A leucine set in a β-strand, with a proline on another strand close by, gives a nonpolar patch to an otherwise largely polar site on the FlgD Ig-like domain-containing protein from Streptomyces. The candidate binder is a 70-residue minibinder with three helices. All structures and effects on binding described here are computed estimates, and none has been checked by experiment.

Target sequence, possibly one domain of the full protein: MALDTRNDYEPDEKPSFRMRATNTSSTHCKADFGPKAAVLTIQNDSAEVVWSSKDCPRPGQDLVLNVPAKSAISHTVEWDRTRSEPKCATPPAGRVPAGTYLVELRFPGEPVKPQSFVLKKG

Starting binder: SGGPLYMFDENGNLIEVTDEELDAMTLKDIHEKQNAAQKAVKDPKKRELLKEAFRAVQKRKIARMKAAAQ

Predicted complex (target, then binder):
């Protein structure tokens, strides 16, 4: 499973995170892109978690897709630059400040894959 | 805690990073070093190795930051 994001984002852009599941085998497999199975976590430059896909998923957002042999599929998650809290608790209002952030993808059976990106000042 | 750690310098050369050097860098510093190194490297295979190296650096950096904050 690969994770891609742009190097930086202008103030009016939503950060996007593209996850790609590649099946190199001769048999089909399944990839779960659901917000609790392919967990995205964003941390600020103080290692504080500001958002996670598992914090407030909508019911029925499980996304288990079949990956044909020797093929790949992808799924993109957009983030609106707001904080999240576990179990859909109300987060602090407003967008997170400009700065350097780290997005991490945790997917079962794979190493954690961090990538940094910058939210530019307005 | 995991043996030697490497990144690439602004000329595209592989260099070793100690934990002391890593502790002295911010996430912003690491991000900027990756950008500079990527500008110096055009070979697709070397660019992929560069990305993997910086992912390992970022992983250890955040782990050390979390350990220090506990």

Mutations are always in the binder. Each variant is made from, and compared with, the baseline, meaning the best design up to that point. The first baseline is the starting binder, which the model cannot place on the target with confidence.

I62V, in helix 3, leaves predicted binding about the same. The valine, one carbon smaller than isoleucine, rests against target L102 in the variant, but the starting binder offers no reliable contacts to compare it with. The mutation is not kept.

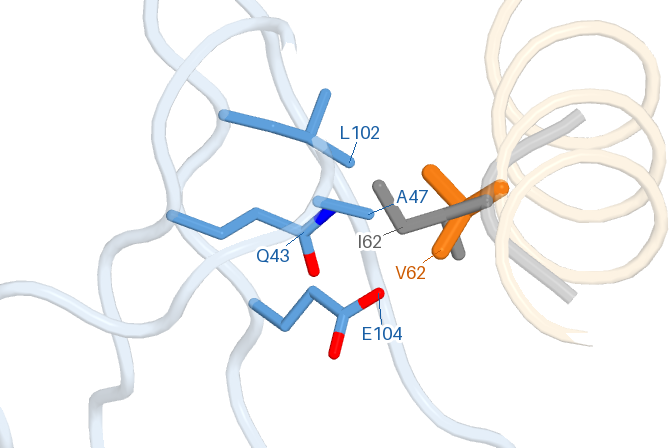
I62V near target Q43, A47, L102 and E104, with the old side chain in gray, the new one in orange and the target's residues in blue. Only one of the repeated predictions is pictured each time, with dashes for its possible hydrogen bonds; the text goes by what most predictions agree on, which may be fewer bonds.

R55L, also in helix 3, is predicted to impair binding. It exchanges a long, positively charged side chain for a shorter nonpolar one. Neither version has a dependable placement on the target, so contacts cannot explain the decline. R55 stays.

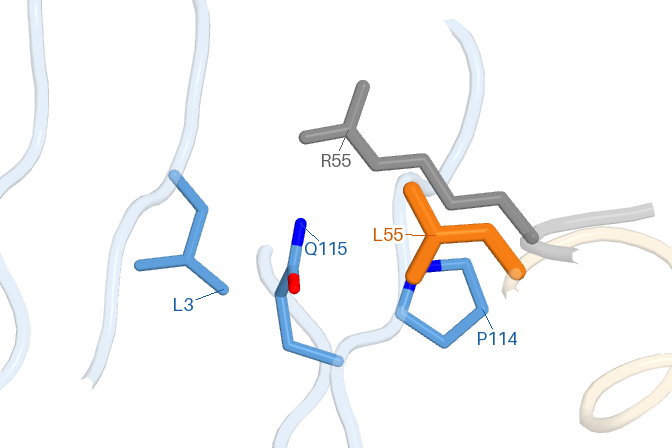
R55L, shown with target L3, P114 and Q115.

Q58L, about a turn further along helix 3, is expected to enhance affinity. Where the glutamine version has no settled position, the leucine lies against target L102, P114, Q115 and S116. The side chain of L102 and the ring of P114 offer hydrocarbon surface, which a leucine can cover without burying an amide that needs hydrogen-bond partners. That match probably helps the binder find a defined seat. Q58L becomes the baseline.

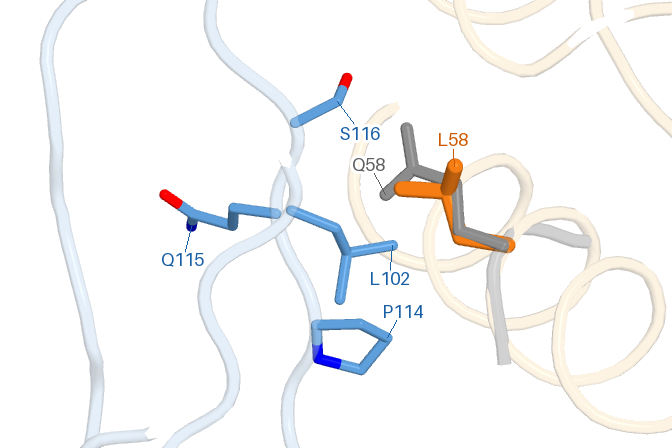
Q58L among target L102, P114, Q115 and S116.

With M65I, near the end of helix 3, predicted affinity is higher. Methionine and isoleucine both lie against S46 and A47 in a target loop, so the gain involves no new partner. One possible reason is that the branched, less flexible isoleucine gives up less freedom when it settles against these small residues. The baseline is now Q58L/M65I.

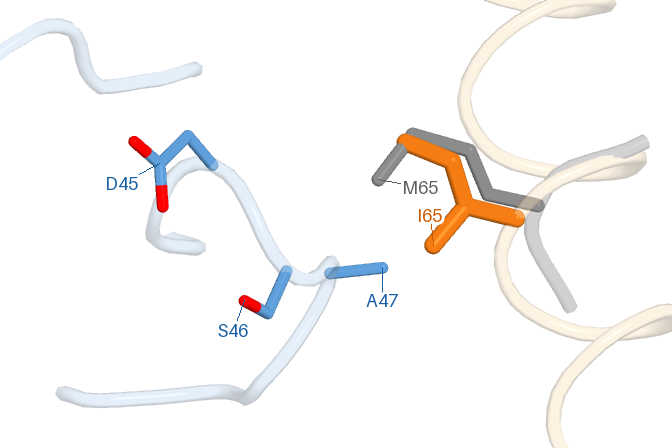
M65I beside target D45, S46 and A47.

K28I, in helix 2, makes predicted binding much weaker. The lysine only grazes target T100, yet with isoleucine the complex loses its well-defined arrangement. So light a contact does not account for so large an effect. The positive charge may be useful near target D45, or a β-branched residue may suit this part of the helix poorly, but both ideas are conjecture. K28 is retained.

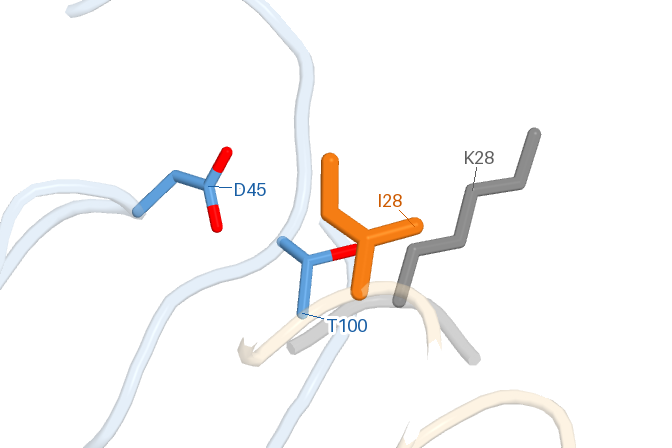
K28I, shown with target D45 and T100.

L27H, at the neighboring position, is far less likely to bind, by the model. The leucine nestles against target D45, T100, Y101 and L102, bridging a loop and a strand. With histidine, the binder can no longer be placed reliably. A flat, polar ring is presumably a poor substitute for an aliphatic side chain that fits this surface closely. The baseline keeps L27.

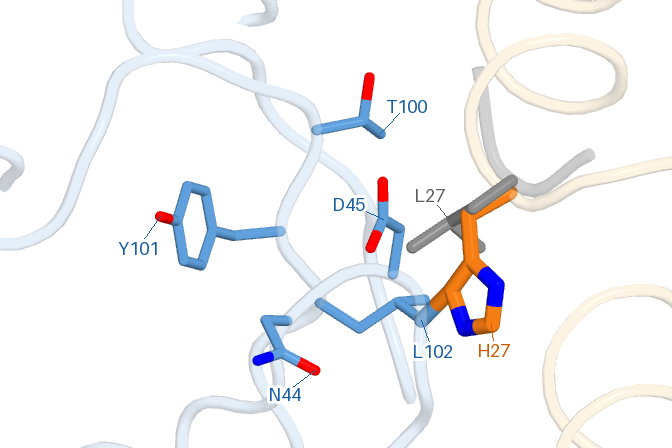
L27H among target N44, D45, T100, Y101 and L102.

L58I is expected to reduce affinity. The isoleucine still meets target L102 and P114 but does not reach Q115 and S116 as the leucine does. Elsewhere, binder L27 loses contact with target Y101, and binder K66 loses its hydrogen bond to target Q43. Since the two side chains are isomers, shape is the likely cause: branching closer to the backbone seems to shift how the whole binder sits. Leucine remains at 58.

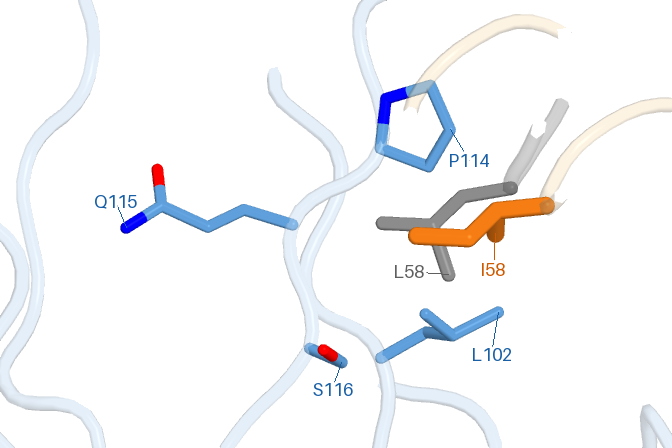
L58I with target L102, P114, Q115 and S116.

H31M, in helix 2, is predicted to impair binding severely. The histidine forms hydrogen bonds to the backbone of target N7 and to target S116, while lying against N7, S116, F117 and V118. The methionine variant has no trustworthy binding arrangement. Methionine can supply bulk, but it lacks the ring nitrogens that donate and accept hydrogen bonds, so this spot appears to need polar recognition as well as a close fit. H31 is kept.

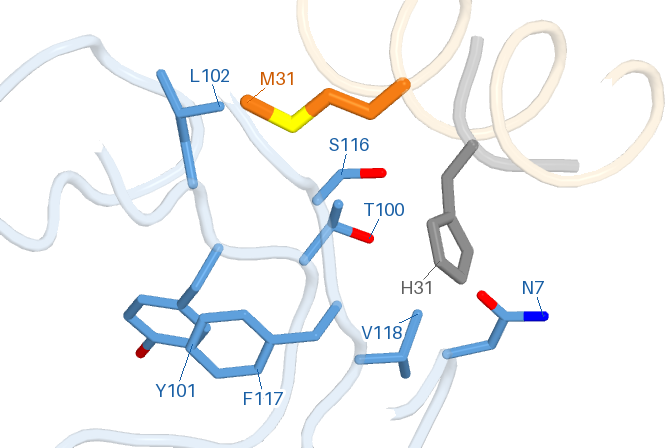
H31M surrounded by target N7, T100, Y101, L102, S116, F117 and V118.

I62V, this time on the Q58L/M65I baseline, has no clear effect on predicted affinity. The isoleucine sits against target A47 and L102, whereas the valine only brushes those two and Q43. The looser fit has no evident cost, which suggests some latitude in size here. With nothing gained, I62 stays.

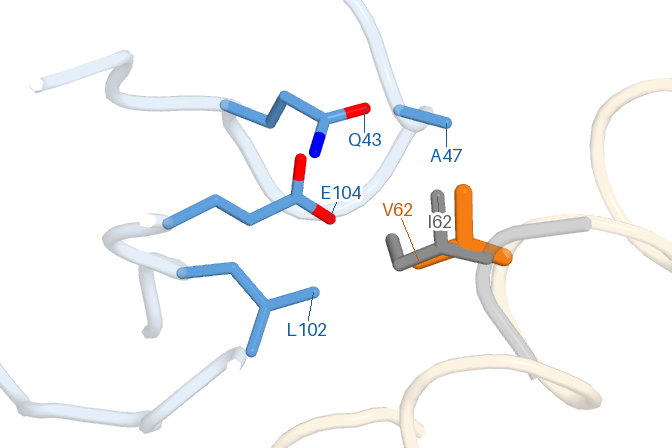
I62V on the Q58L/M65I baseline, near target Q43, A47, L102 and E104.

Q38S, further along helix 2, is about as likely to bind as the baseline, by the model. The glutamine makes only glancing contact with target N7, and the shorter serine makes no consistent contact with the target. This marginal interaction seems to contribute little, and the mutation is set aside.

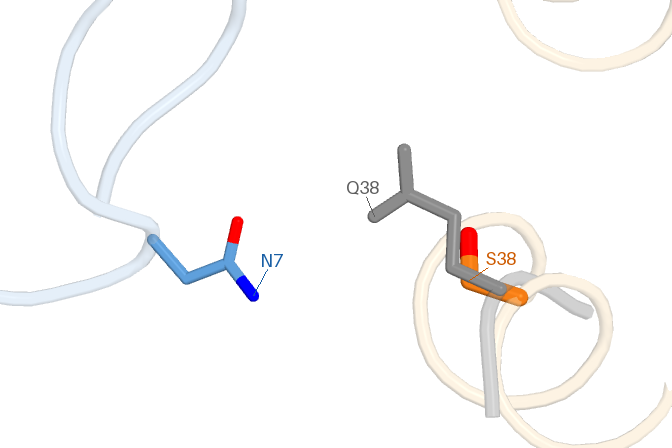
Q38S, shown with target N7.

With Q34I, also in helix 2, predicted binding is essentially unchanged. Both side chains just skim target S116. A nonpolar residue probably earns nothing here because it finds so little surface to cover. Q34 remains.

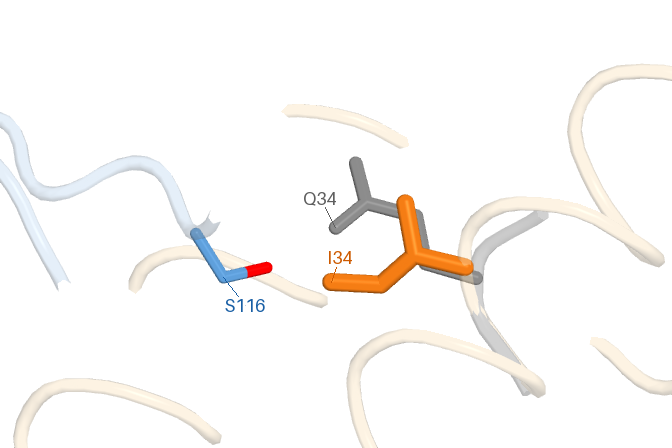
Q34I next to target S116.

K59L, in helix 3, is predicted to improve binding. The lysine makes only faint contact with target V112 and P114, while the leucine settles against both. These are nonpolar partners, and the benefit plausibly comes from covering them with a compact hydrocarbon side chain in place of a flexible, charged one. Binder L58 and L59 now share P114. The gain comes even though binder L27 loses contact with target L102 and binder L58 with target Q115, so not every existing contact has to be preserved. The baseline becomes Q58L/K59L/M65I.

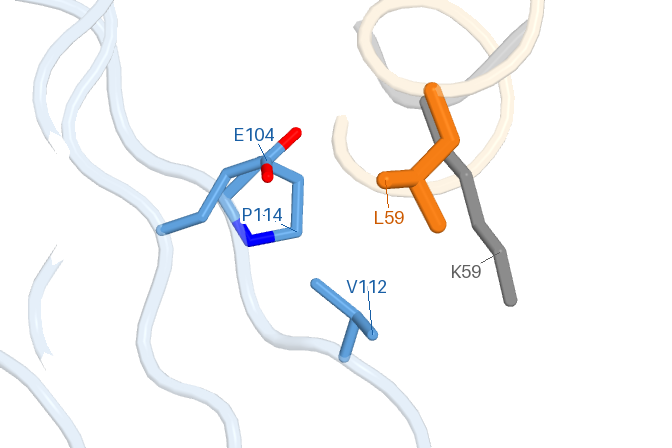
K59L with target E104, V112 and P114.

A24K, in helix 1, makes no appreciable difference to predicted affinity. Neither alanine nor lysine has a persistent contact with the target, so the added length and charge probably just extend into solvent. It is not carried forward.

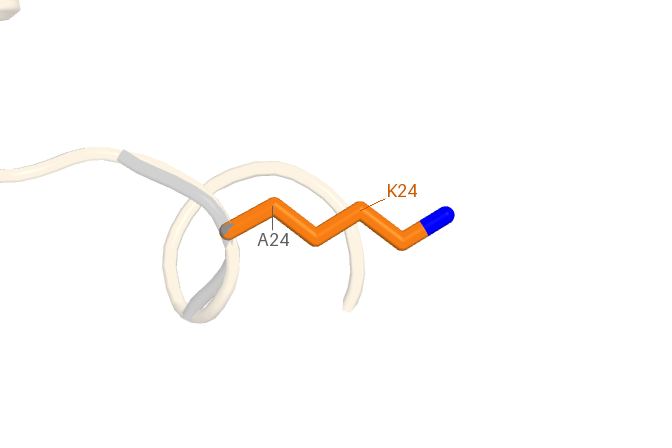
A24K, with no target residue close enough to be drawn.

I65V leaves predicted binding at about the baseline level. Valine lies against target S46 and A47 just as isoleucine does. Both are β-branched, and their similar showing fits the idea that this loop suits a compact, fairly rigid side chain more than it needs a long one. The baseline holds on to I65.

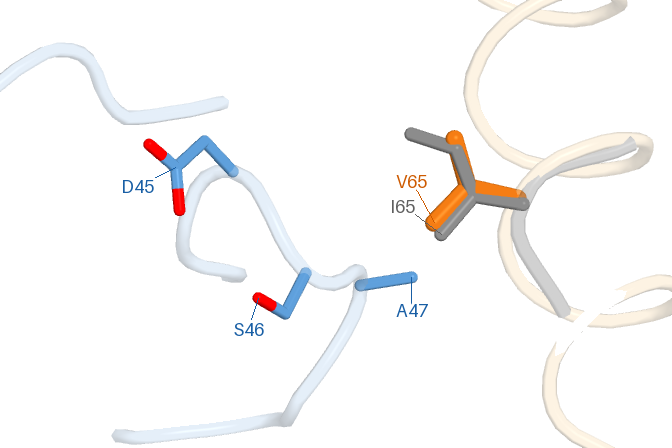
I65V beside target D45, S46 and A47.

N35V, in helix 2, is expected to leave affinity roughly where it is. The asparagine's hydrogen bond to target N7 gives way to simple packing against the same residue. Several contacts appear elsewhere: binder H31 meets target T100, binder Q38 hydrogen-bonds to target N7, and binder R55 touches target K113. These may offset the lost bond, or that bond may matter little to begin with. N35 is retained.

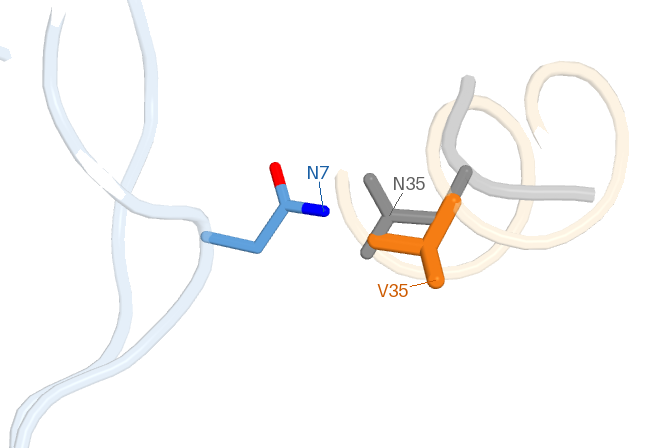
N35V next to target N7.

For R55I, predicted affinity is lower. The arginine lies against target P114, whereas the isoleucine contacts K113 instead. Arginine's long side chain may reach the proline ring in a way that a shorter one cannot. Leucine also fares worse at this position, in the starting binder, so either the length or the charge of arginine seems useful, though these variants do not separate the two. R55 stays.

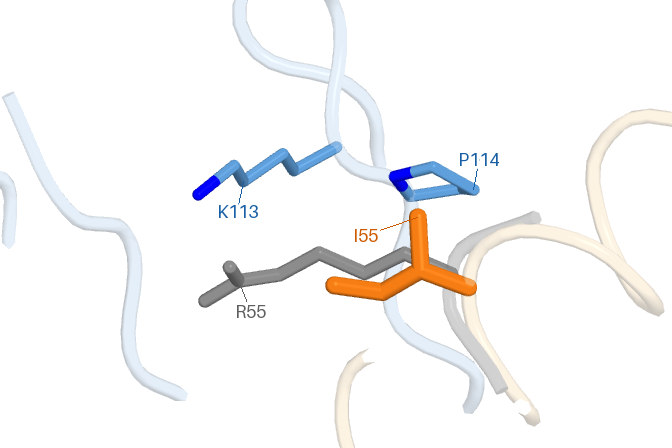
R55I with target K113 and P114.

L27A is expected to reduce affinity sharply. In this baseline the leucine fits against target D45, T100 and Y101, while alanine makes only slight contact with D45, T100 and L102. Helix 3 is affected too: binder I62 loses target A47, and binder K66 loses its hydrogen bond to target Q43. Added contacts of binder R55 with target K113 and binder L58 with target Q115 do not make up for this. Taken with L27H, the result suggests that position 27 needs both bulk and nonpolar character to hold the binder in register. The mutation is discarded.

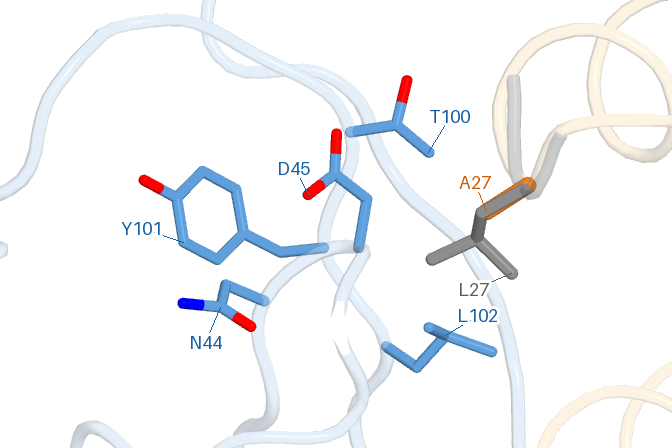
L27A among target N44, D45, T100, Y101 and L102.

The best design overall is Q58L/K59L/M65I. Its predicted binding is much stronger than that of the starting binder, and its interface, formed by helices 2 and 3, is modeled with confidence.

Final binder: SGGPLYMFDENGNLIEVTDEELDAMTLKDIHEKQNAAQKAVKDPKKRELLKEAFRAVLLRKIARIKAAAQ

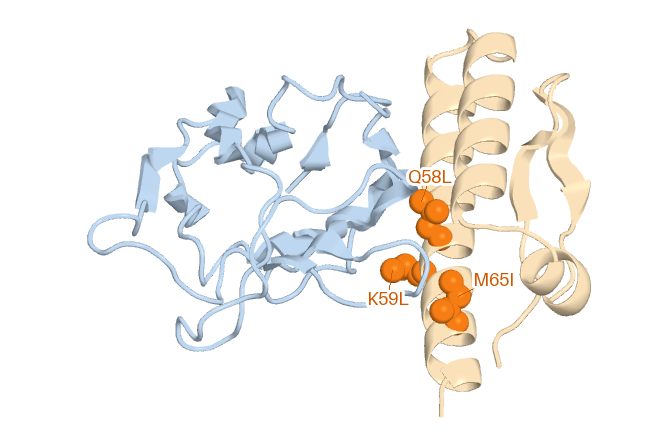
The whole final complex, with the target in pale blue, the binder in pale orange and the side chains that differ from the start as orange spheres.

On this target, the predictions favor a binder that pairs a polar anchor with well-shaped nonpolar contacts. Helix 2 supplies the anchor, H31, which hydrogen-bonds to target S116 and the N7 backbone and lies against F117 and V118. It also supplies L27, a bulky aliphatic residue against target D45, T100 and Y101. Lysine is strongly preferred to isoleucine at binder position 28, for reasons the contacts leave open.

On helix 3, the predictions favor leucine at 58 over target L102, P114 and S116, leucine at 59 over V112 and P114, and arginine at 55 alongside P114. Isoleucine or valine serves at 62, near target A47 and L102, and at 65, against S46 and A47. Binder K66 adds a hydrogen bond to target Q43, although no variant tests it directly. Binder positions 24, 34, 35 and 38 accept the substitutions tried without predicted benefit.

The changes to avoid, by the model, are shrinking L27 or making it polar, giving up the hydrogen-bonding ring of H31, moving the branch point of L58, and replacing K28 or R55 with a branched nonpolar residue. Added hydrophobicity is favored selectively, where a side chain of suitable shape can cover the target's L102, V112 and P114.